# Substitutions in an antibody Fv modelled against a thioredoxin domain-containing protein

The target was a thioredoxin domain-containing protein from Acidobacteriota.

Target sequence: MRFLATTVILLGLAIHAFAGENLKLNPRLDYTSDSEDGPLITGDKMEAGAVAGKPAYIILYQEGCYNSKRQARRTVSLYEKYKGQVQFVVIDLDRYLSPAQQGLRKKYFHGIIPHVVVVDKSGAALYDADGEVDESIISGLLDKALQ

Starting Fv, numbered sequentially along each chain: VH: QVQLVQSGAEVKKPGSSVKVSCKASGGNTKYLRIGWVRQAPGQGLEWVGSVKLSTGVTNYARKFQGRVTITADKSSNIAYMELTSLRFEDTAVYYCARVKLVSKGGGASRISYAMDVWGQGTTVTVSS VL: QSALTQPPSASGSPGQSVTISCTGTYNGNIKLGGVSWYQQHAGKVPKLMIFEDSERASGVPDRFSGSKSGNTASLTVSGLQAEDEADYYCSSYVYDIDTIVFGGGTKLTVL

Predicted starting complex, target first:
């Protein structure tokens, strides 16, 4: 019986993990206040986790958080600069999380929003901290990770 | 201007189930989180669980895990709480409430909730 | 067991100040997040009084104040009035178990 060898071959050909794509701010929200609630970042493949082989930017946030709104604007700006080179993982804690995203929540999230992580090609954390972070700090880490 | 209106009182037998509804209206209801809080006669407030209306995502208090199901109908802005295998100690007033994320500035926010709008309560009596 | 411990009762005379405490005791390791306080008159629905430890909800008189030091939150009612007689509950979010918890409540009596 050769089911084990066939299964491995089929899996090896079929699967590419995808990061979030076409990331945009939600046009219905006011990003200057905490008065409105809803998804802060929209796009495709929003269920993605990070995989080895490319650097990743990861944000964990909750809807209705002003600090998360400010970081979401920076996240979309960073996405436009690094799309295609860096994986963007957007974890909205008000959504159902994929198994990969649940793993990232367990590993990095300790109850403070927003939370930002940057990992290199091997998956090692270059940045892992609570709170808002300037684009220039993240850009510097991503530029280094892409060398 | 969000208002929460709950379904009417229920009398149930032990071992049966009850399903209480909470309809949200007024204001911005699309992204509401509805929480369920119960209060047995002469007792304190007790958290049951919550649902985000837009996504159906739930959280349950550990005590109720396995007996409670909280659901949302996002087209009508109704949350439901169903409690199964009813016992005498489940006799209580069941409230729904808007659960609002409240946070302060300073670059980071510890998750903090406030229940600022409450339904009128639904009395559930479990008796044989 | 309640994750937040409150004294079961408190009392004061009109015009005095009364402080109600709320201490995190769930599993012995709870750090309080932002604490909210609720007032409930007999037969009425709960009313939000304080959120984020010290922020008064809309329409709440400034004689209600909240604070937190270490793992204990406090609600202080100054200039006590007869209508302040009610049950008071604290509440907080515990991220480890992703849930909201309530204190056991404090019955405030105005003498």
């Amino acid at each position: 019986m050769r089911f084990l060898a066939t299964t491995v071959i089929l899996l090896g050909l079929a699967i590419h993990a995808f990061a979030g794509e076409n990331l945009k701010l939600n046009p219905r929200l006011d990003y200057t206040s905490d008065s409105e609630d809803g998804p802060l970042i929209t796009g495709d493949k929003m269920e993605a986790g990070a995989v080895a082989g490319k650097p990743a930017y990861i944000i964990l946030y909750q809807e209705g958080c002003y600090n998360s709104k400010r970081q979401a604007r920076r996240t979309v700006s960073l996405y436009e600069k690094y799309k295609g080179q860096v994986q963007f993982v957007v974890i909205d804690l008000d959504r159902y999380l994929s198994p990969a995203q649940q793993g990232l929540r367990k590993k990095y999230f300790h109850g403070i929003i927003p939370h930002v992580v940057v990992v290199d090609k091997s998956g090692a954390a270059l940045y892992d901290a609570d709170g808002e972070v300037d684009e220039s700090i993240i850009s510097g880490l991503l530029d280094k990770a892409l060398q | 201007q969000v208002q929460l209106v709950q379904s009417g009182a229920e009398v149930k037998k032990p071992g049966s189930s009850v399903k209480v509804s909470c309809k949200a209206s007024g204001g911005n209801t699309k992204y509401l989180r509805i929480g369920w809080v119960r209060q047995a006669p002469g007792q304190g407030l007790e958290w049951v669980g919550s649902v985000k209306l837009s996504t159906g995502v739930t959280n349950y208090a550990r005590k109720f895990q396995g007996r409670v199901t909280i659901t949302a109908d996002k087209s009508s802005n109704i949350a439901y709480m169903e409690l199964t295998s009813l016992r005498f100690e489940d006799t209580a007033v069941y409230y729904c409430a808007r659960v609002k994320l409240v946070s302060k500035g300073g670059g980071a926010s510890r998750i903090s909730y406030a229940m600022d709008v409450w339904g009128q309560g639904t009395t559930v009596t479990v008796s044989s | 067991q309640s994750a937040l411990t409150q004294p079961p009762s408190a009392s004061g005379s009109p015009g005095q100040s009364v402080t109600i405490s709320c201490t995190g005791t769930y599993n012995g390791n709870i750090k309080l997040g932002g604490v909210s306080w609720y007032q409930q008159h007999a037969g009425k629905v709960p009313k939000l009084m304080i959120f984020e430890d010290s922020e008064r909800a809309s329409g709440v008189p400034d004689r209600f104040s909240g604070s937190k030091s270490g793992n204990t939150a406090s609600l202080t009612v100054s200039g006590l009035q007869a209508e302040d007689e009610a049950d008071y509950y604290c509440s907080s979010y515990v991220y480890d178990i992703d849930t909201i918890v309530f204190g056991g409540g404090t019955k405030l009596t105005v003498l």

No measurements entered this account; all structures and outcomes were predicted.

## Step 1: heavy-chain p.Ile111Tyr

When heavy-chain p.Ile111Tyr was introduced, predicted binding weakened, and the parent was retained. In CDR-H3, isoleucine had packed against target Phe109 and Ile113. Tyrosine kept the backbone hydrogen bond with target Gly111 and lay against Gln62, Phe109 and Gly111, but lost Ile113. The smaller, branched side chain probably fitted this hydrophobic patch better.

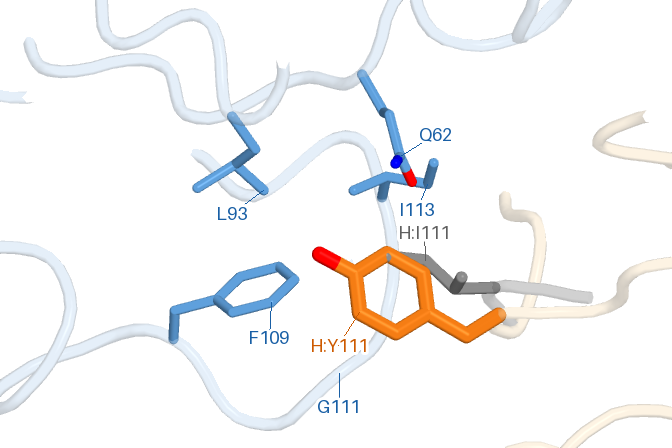
Heavy-chain p.Ile111Tyr, with the old side chain gray, the new one orange, and target Gln62, Phe109, Gly111 and Ile113 blue. These views use one predicted model apiece and draw its polar contacts as dashes; a bond that most other predictions lack is treated as absent in the text.

## Step 2: heavy-chain p.Ala108Glu

Compared with the parent, heavy-chain p.Ala108Glu produced looser modelled binding and was discarded. This CDR-H3 alanine had only grazed target Asn67, Ile112, Ile113 and Gly131, whereas glutamate rested against Ile112. Placing a carboxylate beside a hydrocarbon side chain may have carried a desolvation cost.

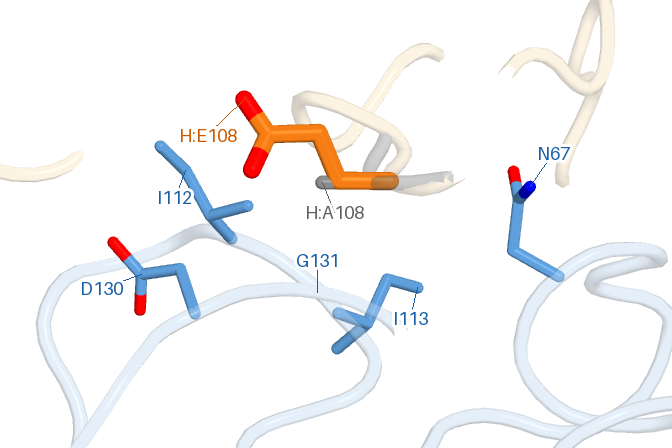
Heavy-chain p.Ala108Glu with target Asn67, Ile112, Ile113, Asp130 and Gly131.

## Step 3: heavy-chain p.Gly56Asp and p.Ser109Lys

Benchmarked against the parent, the variant with heavy-chain p.Gly56Asp and p.Ser109Lys ranked about equally for predicted binding and was not adopted. In CDR-H2, the backbone at position 56 still hydrogen-bonded to target Tyr96. In CDR-H3, lysine replaced serine's hydrogen bond to target Asn67 with packing, while preserving the backbone bond with target Ile113. The surviving main-chain bonds may explain the tolerance, although opposing effects could have cancelled.

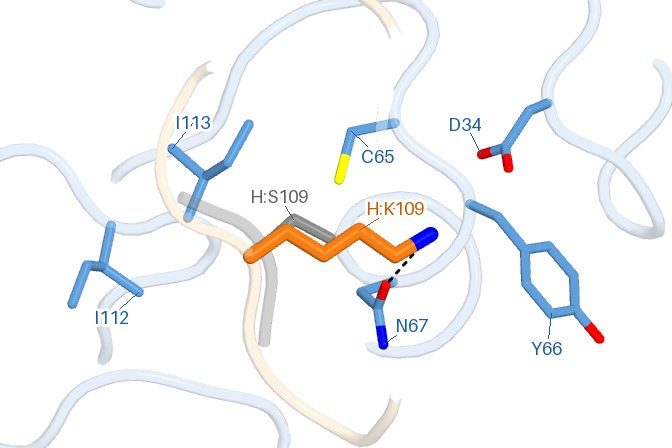
Heavy-chain p.Ser109Lys with target Cys65, Tyr66, Asn67 and Ile113.

## Step 4: heavy-chain p.Lys52Ala

Heavy-chain p.Lys52Ala was a large loss for predicted binding and was rejected. The CDR-H2 lysine had formed salt bridges with target Glu63 and Asp94, which a methyl group cannot do. The variant could not be placed reliably on the target, so this explanation was inferred from the parent alone.

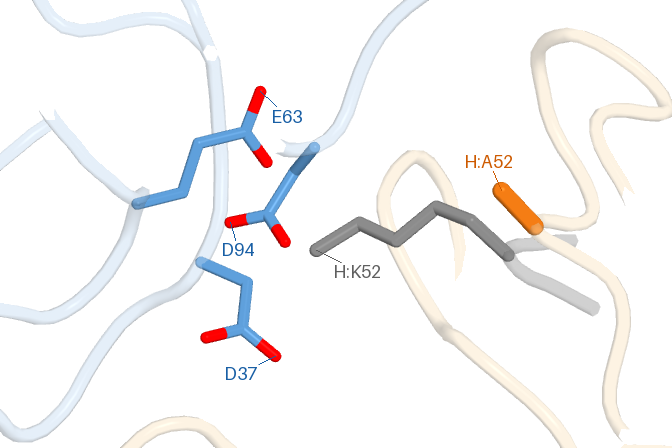
Heavy-chain p.Lys52Ala with target Asp37, Glu63 and Asp94.

## Step 5: heavy-chain p.Ala108Ser

The heavy-chain p.Ala108Ser variant was computed to bind about as tightly as the parent, which stayed in place. Like alanine, serine only brushed target Asn67, Ile112, Ile113 and Gly131. Nearby, heavy-chain Leu101 and Arg110 gained packing against target Ile113 and Ile112, respectively, without evident benefit. A small, neutral residue appeared sufficient here.

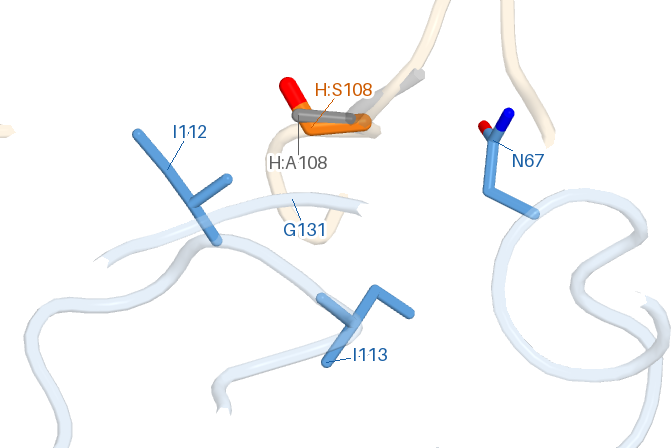
Heavy-chain p.Ala108Ser with target Asn67, Ile112, Ile113 and Gly131.

## Step 6: light-chain p.Ile30Asp

When light-chain p.Ile30Asp was introduced, predicted binding improved, and the variant became the parent. Neither residue at this CDR-L1 position made a persistent target contact, but the backbone of light-chain Tyr95 in CDR-L3 gained a hydrogen bond to target Arg105. The effect was presumably indirect, through loop positioning or longer-range electrostatics.

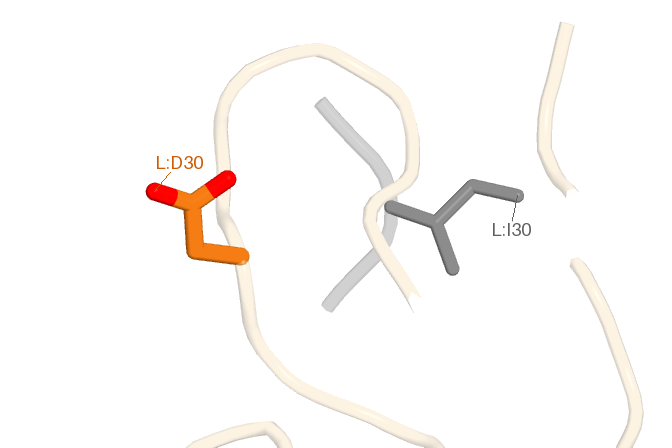
Light-chain p.Ile30Asp, with the old binder superposed on the new pose and no target residue near enough to draw.

## Step 7: heavy-chain p.Tyr113Leu

Relative to the parent, heavy-chain p.Tyr113Leu gave looser predicted binding and was dropped. The CDR-H3 tyrosine had hydrogen-bonded to target Gln62, whereas the shorter, nonpolar leucine found no lasting partner. New packing between heavy-chain Leu101 and target Ile113 apparently did not compensate.

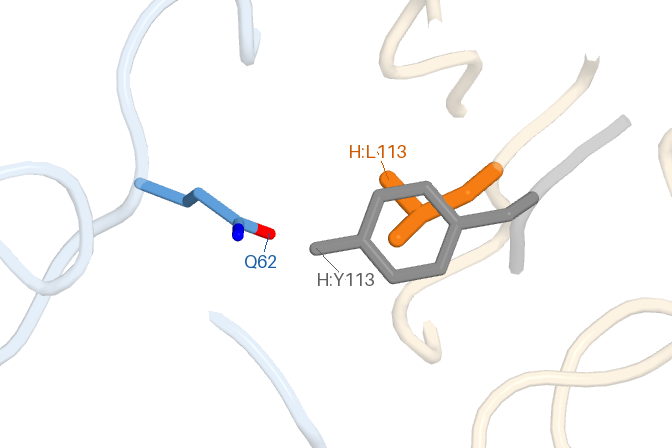
Heavy-chain p.Tyr113Leu with target Gln62.

## Step 8: heavy-chain p.Val57Phe and p.Gly107Arg

Set against the parent, the variant with heavy-chain p.Val57Phe and p.Gly107Arg ranked higher for predicted binding, and both substitutions were carried forward. In CDR-H2, valine had contacted target Arg95 and Tyr96, and the larger phenylalanine also reached Asp94.

In CDR-H3, arginine kept glycine's backbone hydrogen bond with target Glu132, packed against that residue and added a salt bridge to target Asp134, despite approaching the like-charged target Arg74. Broader packing and the new ion pair were both plausible contributors, but neither substitution was tested alone.

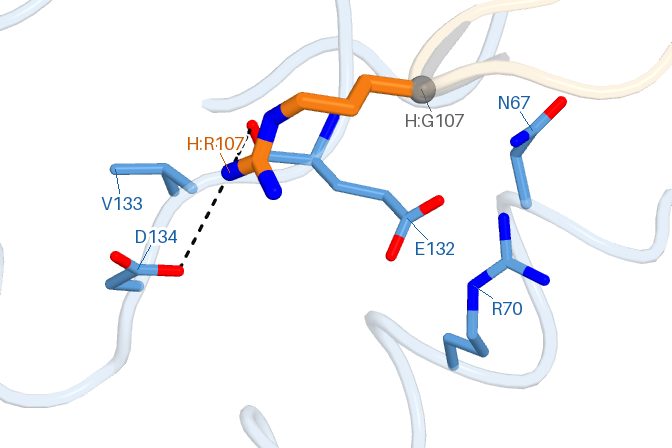
Heavy-chain p.Gly107Arg with target Asn67, Arg70, Glu132, Val133 and Asp134.

## Step 9: heavy-chain p.Phe57Leu and p.Ala108Asp

Together, heavy-chain p.Phe57Leu and p.Ala108Asp were a loss for modelled binding and were not kept. Leucine retained phenylalanine's contacts with target Asp94, Arg95 and Tyr96, and heavy-chain Thr55 and Gly56 gained contacts along that stretch. Aspartate pressed against target Ile112 and Gly131, which alanine had scarcely met. The result echoed step 2 and suggested that an acid was unsuitable at position 108, although removing the aromatic ring may also have mattered.

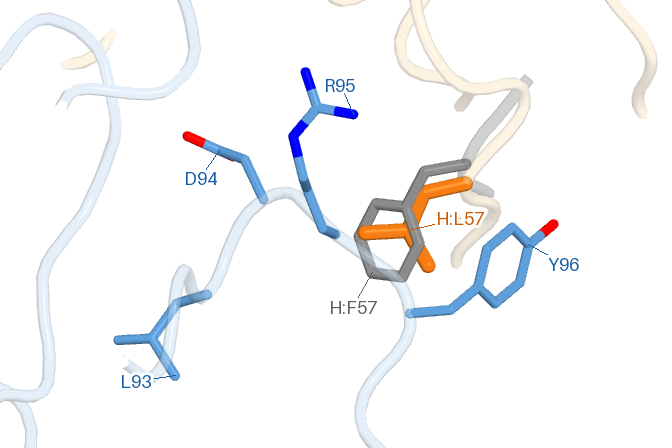
Heavy-chain p.Phe57Leu with target Leu93, Asp94, Arg95 and Tyr96.

## Step 10: heavy-chain p.Tyr113Arg

The heavy-chain p.Tyr113Arg variant was predicted to bind less tightly than the parent and was set aside. Arginine exchanged the hydrogen bond to target Gln62 for a salt bridge with target Asp94. Contacts appeared around CDR-H1, but heavy-chain Ile111 lost its packing against target Ile113. Because heavy-chain Arg33 and Lys52 already engaged target Asp94, another cation may have added too little to offset these losses.

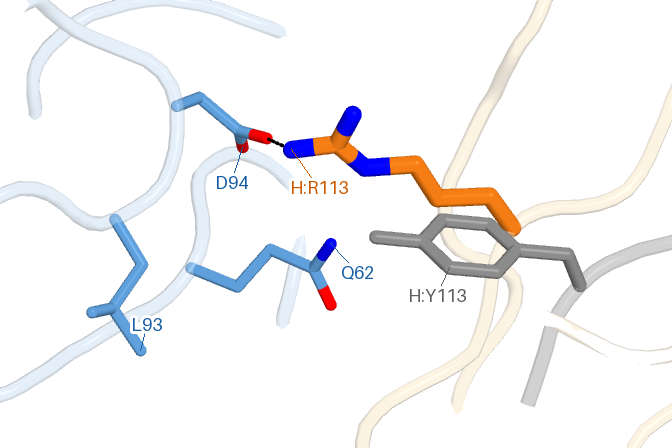
Heavy-chain p.Tyr113Arg with target Gln62, Leu93 and Asp94.

## Step 11: heavy-chain p.Arg33Gly and p.Tyr113His

When heavy-chain p.Arg33Gly and p.Tyr113His were introduced, predicted binding weakened sharply, and the parent stood. Glycine removed the CDR-H1 salt bridge to target Asp94, and histidine hardly reached target Gln62, tyrosine's hydrogen-bond partner. Heavy-chain Lys52 also lost a salt bridge with target Asp37, and light-chain Tyr95 its bond to target Arg105. The polar network seemed broadly disrupted, but each substitution's share was unresolved.

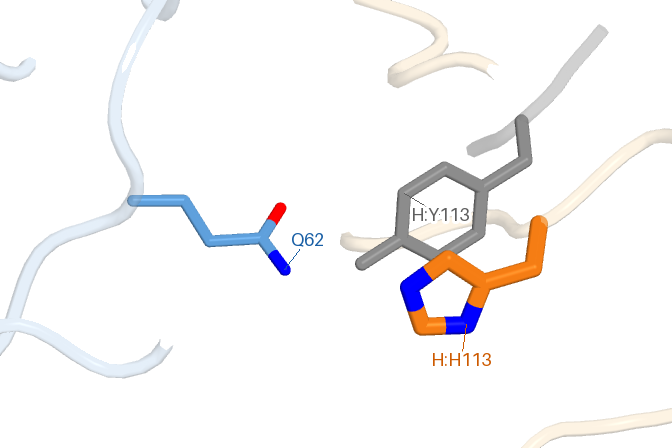
Heavy-chain p.Tyr113His with target Gln62.

## Step 12: heavy-chain p.Lys52His

Compared with the parent, heavy-chain p.Lys52His produced looser computed binding and was rejected. Here lysine had formed salt bridges with target Asp37, Glu63 and Asp94, whereas histidine kept only packing against Asp94. Being shorter and mostly uncharged at neutral pH, histidine probably complemented this acidic cluster poorly, consistent with the alanine result.

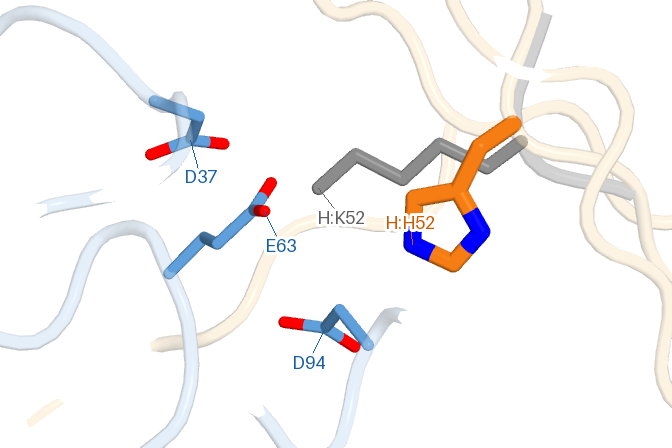
Heavy-chain p.Lys52His with target Asp37, Glu63 and Asp94.

## Step 13: heavy-chain p.Arg110His

Benchmarked against the parent, the heavy-chain p.Arg110His variant ranked far lower for predicted binding and was discarded. Both residues at this CDR-H3 position lay against target Ile112, although light-chain Tyr95 lost its hydrogen bond to target Arg105. The local contacts did not explain so large an effect.

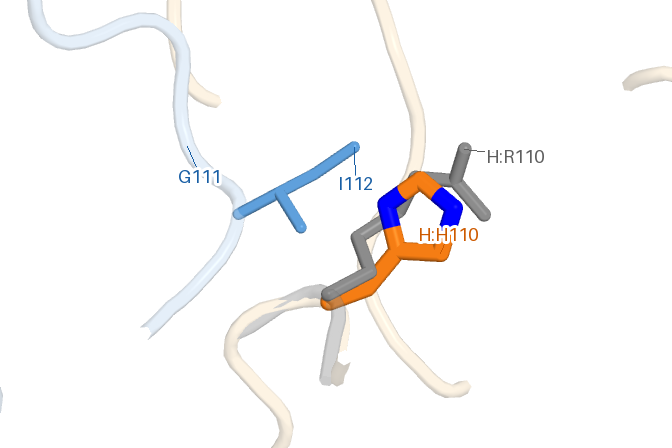
Heavy-chain p.Arg110His with target Gly111 and Ile112.

## Step 14: heavy-chain p.Arg110Tyr and light-chain p.Tyr93Ile

Heavy-chain p.Arg110Tyr with light-chain p.Tyr93Ile was a large loss for predicted binding, and neither was retained. Tyrosine preserved arginine's packing against target Ile112, while the CDR-L3 isoleucine gave up a marginal contact with target Arg105. Light-chain Tyr95 again lost its bond to that residue. Given step 13, removing the arginine might have sufficed, but a light-chain contribution could not be excluded.

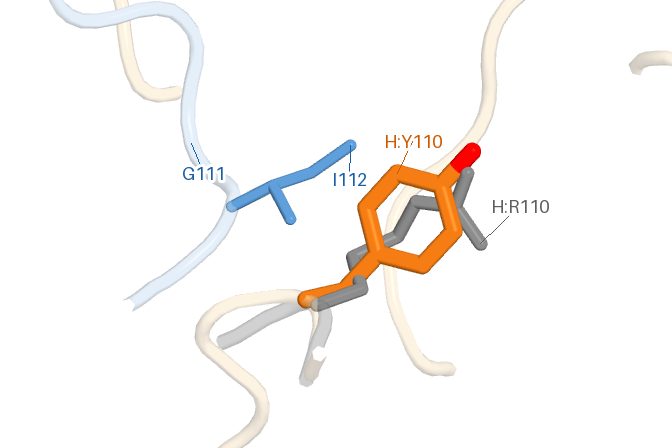
Heavy-chain p.Arg110Tyr with target Gly111 and Ile112.

## Step 15: heavy-chain p.Leu101Arg

The heavy-chain p.Leu101Arg variant was modelled to bind more tightly than the parent and replaced it. In CDR-H3, arginine covered target Gln62 and Cys65 as leucine had, and heavy-chain Tyr31 gained packing against target Glu36. Arginine's aliphatic stem may have stood in for leucine while its charge suited the acidic surroundings, although it formed no salt bridge.

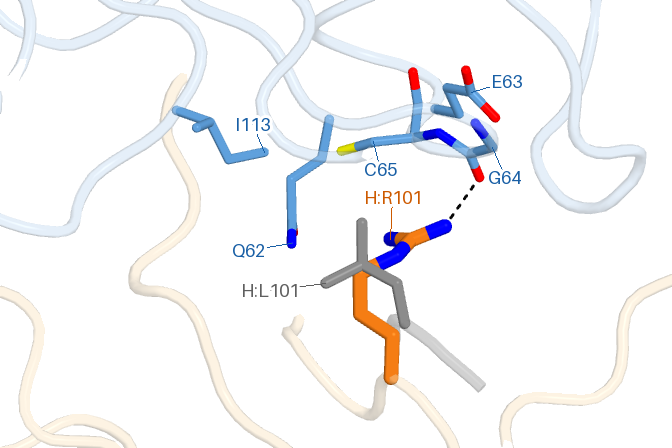
Heavy-chain p.Leu101Arg with target Gln62, Glu63, Gly64, Cys65 and Ile113.

## Step 16: heavy-chain p.Lys52His and p.Arg110Trp

When heavy-chain p.Lys52His and p.Arg110Trp were introduced, predicted binding weakened greatly, and the parent was kept. Histidine forfeited lysine's salt bridges to target Asp37 and Glu63. Tryptophan extended the packing from target Ile112 to Gly111, but light-chain Tyr93 and Tyr95 lost their hydrogen bonds to target Arg105. Both positions had been sensitive to single substitutions, so both changes may have contributed.

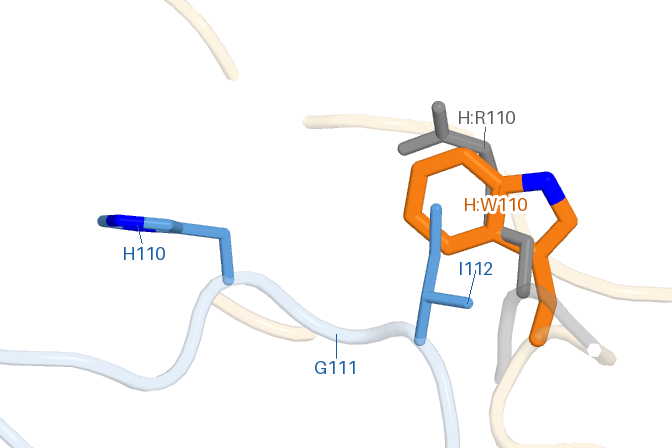
Heavy-chain p.Arg110Trp with target His110, Gly111 and Ile112.

## Final design

The best design combined light-chain p.Ile30Asp with heavy-chain p.Val57Phe, p.Leu101Arg and p.Gly107Arg. It ranked far above the starting Fv for predicted binding, and its interface was modelled with confidence.

Final sequence: VH: QVQLVQSGAEVKKPGSSVKVSCKASGGNTKYLRIGWVRQAPGQGLEWVGSVKLSTGFTNYARKFQGRVTITADKSSNIAYMELTSLRFEDTAVYYCARVKRVSKGGRASRISYAMDVWGQGTTVTVSS VL: QSALTQPPSASGSPGQSVTISCTGTYNGNDKLGGVSWYQQHAGKVPKLMIFEDSERASGVPDRFSGSKSGNTASLTVSGLQAEDEADYYCSSYVYDIDTIVFGGGTKLTVL

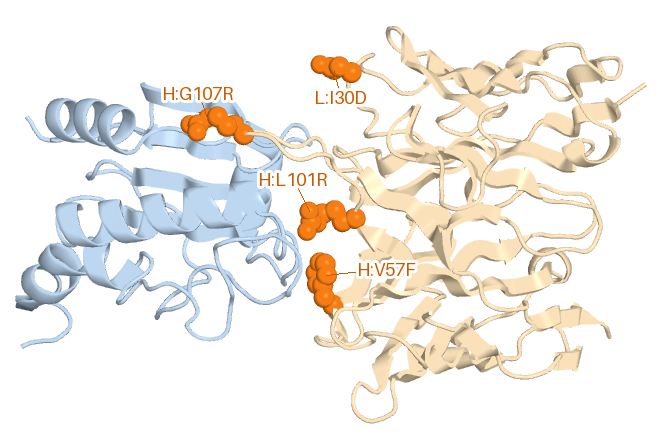
The final complex, with the target pale blue, the binder pale orange and side chains that differ from the start as orange spheres.

## What the predictions favored

The predictions favored long, basic heavy-chain side chains opposite the target's acidic loops: Arg33 at target Asp94, Lys52 at target Asp37 and Glu63, and Arg107 at target Asp134. The last was supported only jointly with heavy-chain Phe57, which lay against target Asp94 and Arg95. Arginine was also preferred at heavy-chain positions 101 and 110, where it packed without ion pairing.

Elsewhere on the heavy chain, they favored aliphatic Ile111 against target Phe109 and Ile113, Tyr113 hydrogen-bonded to target Gln62, and a small, neutral residue at 108. The backbone at heavy-chain positions 107, 109 and 111 paired with target Glu132, Ile113 and Gly111, respectively. On the light chain, Asp30 appeared to help indirectly, while Tyr93, Tyr95 and Asp98 engaged target Arg105.

The predictions disfavored shortening heavy-chain Lys52, placing rings at heavy-chain positions 110 or 111, adding an acid at 108, and replacing Tyr113, even in exchange for a salt bridge.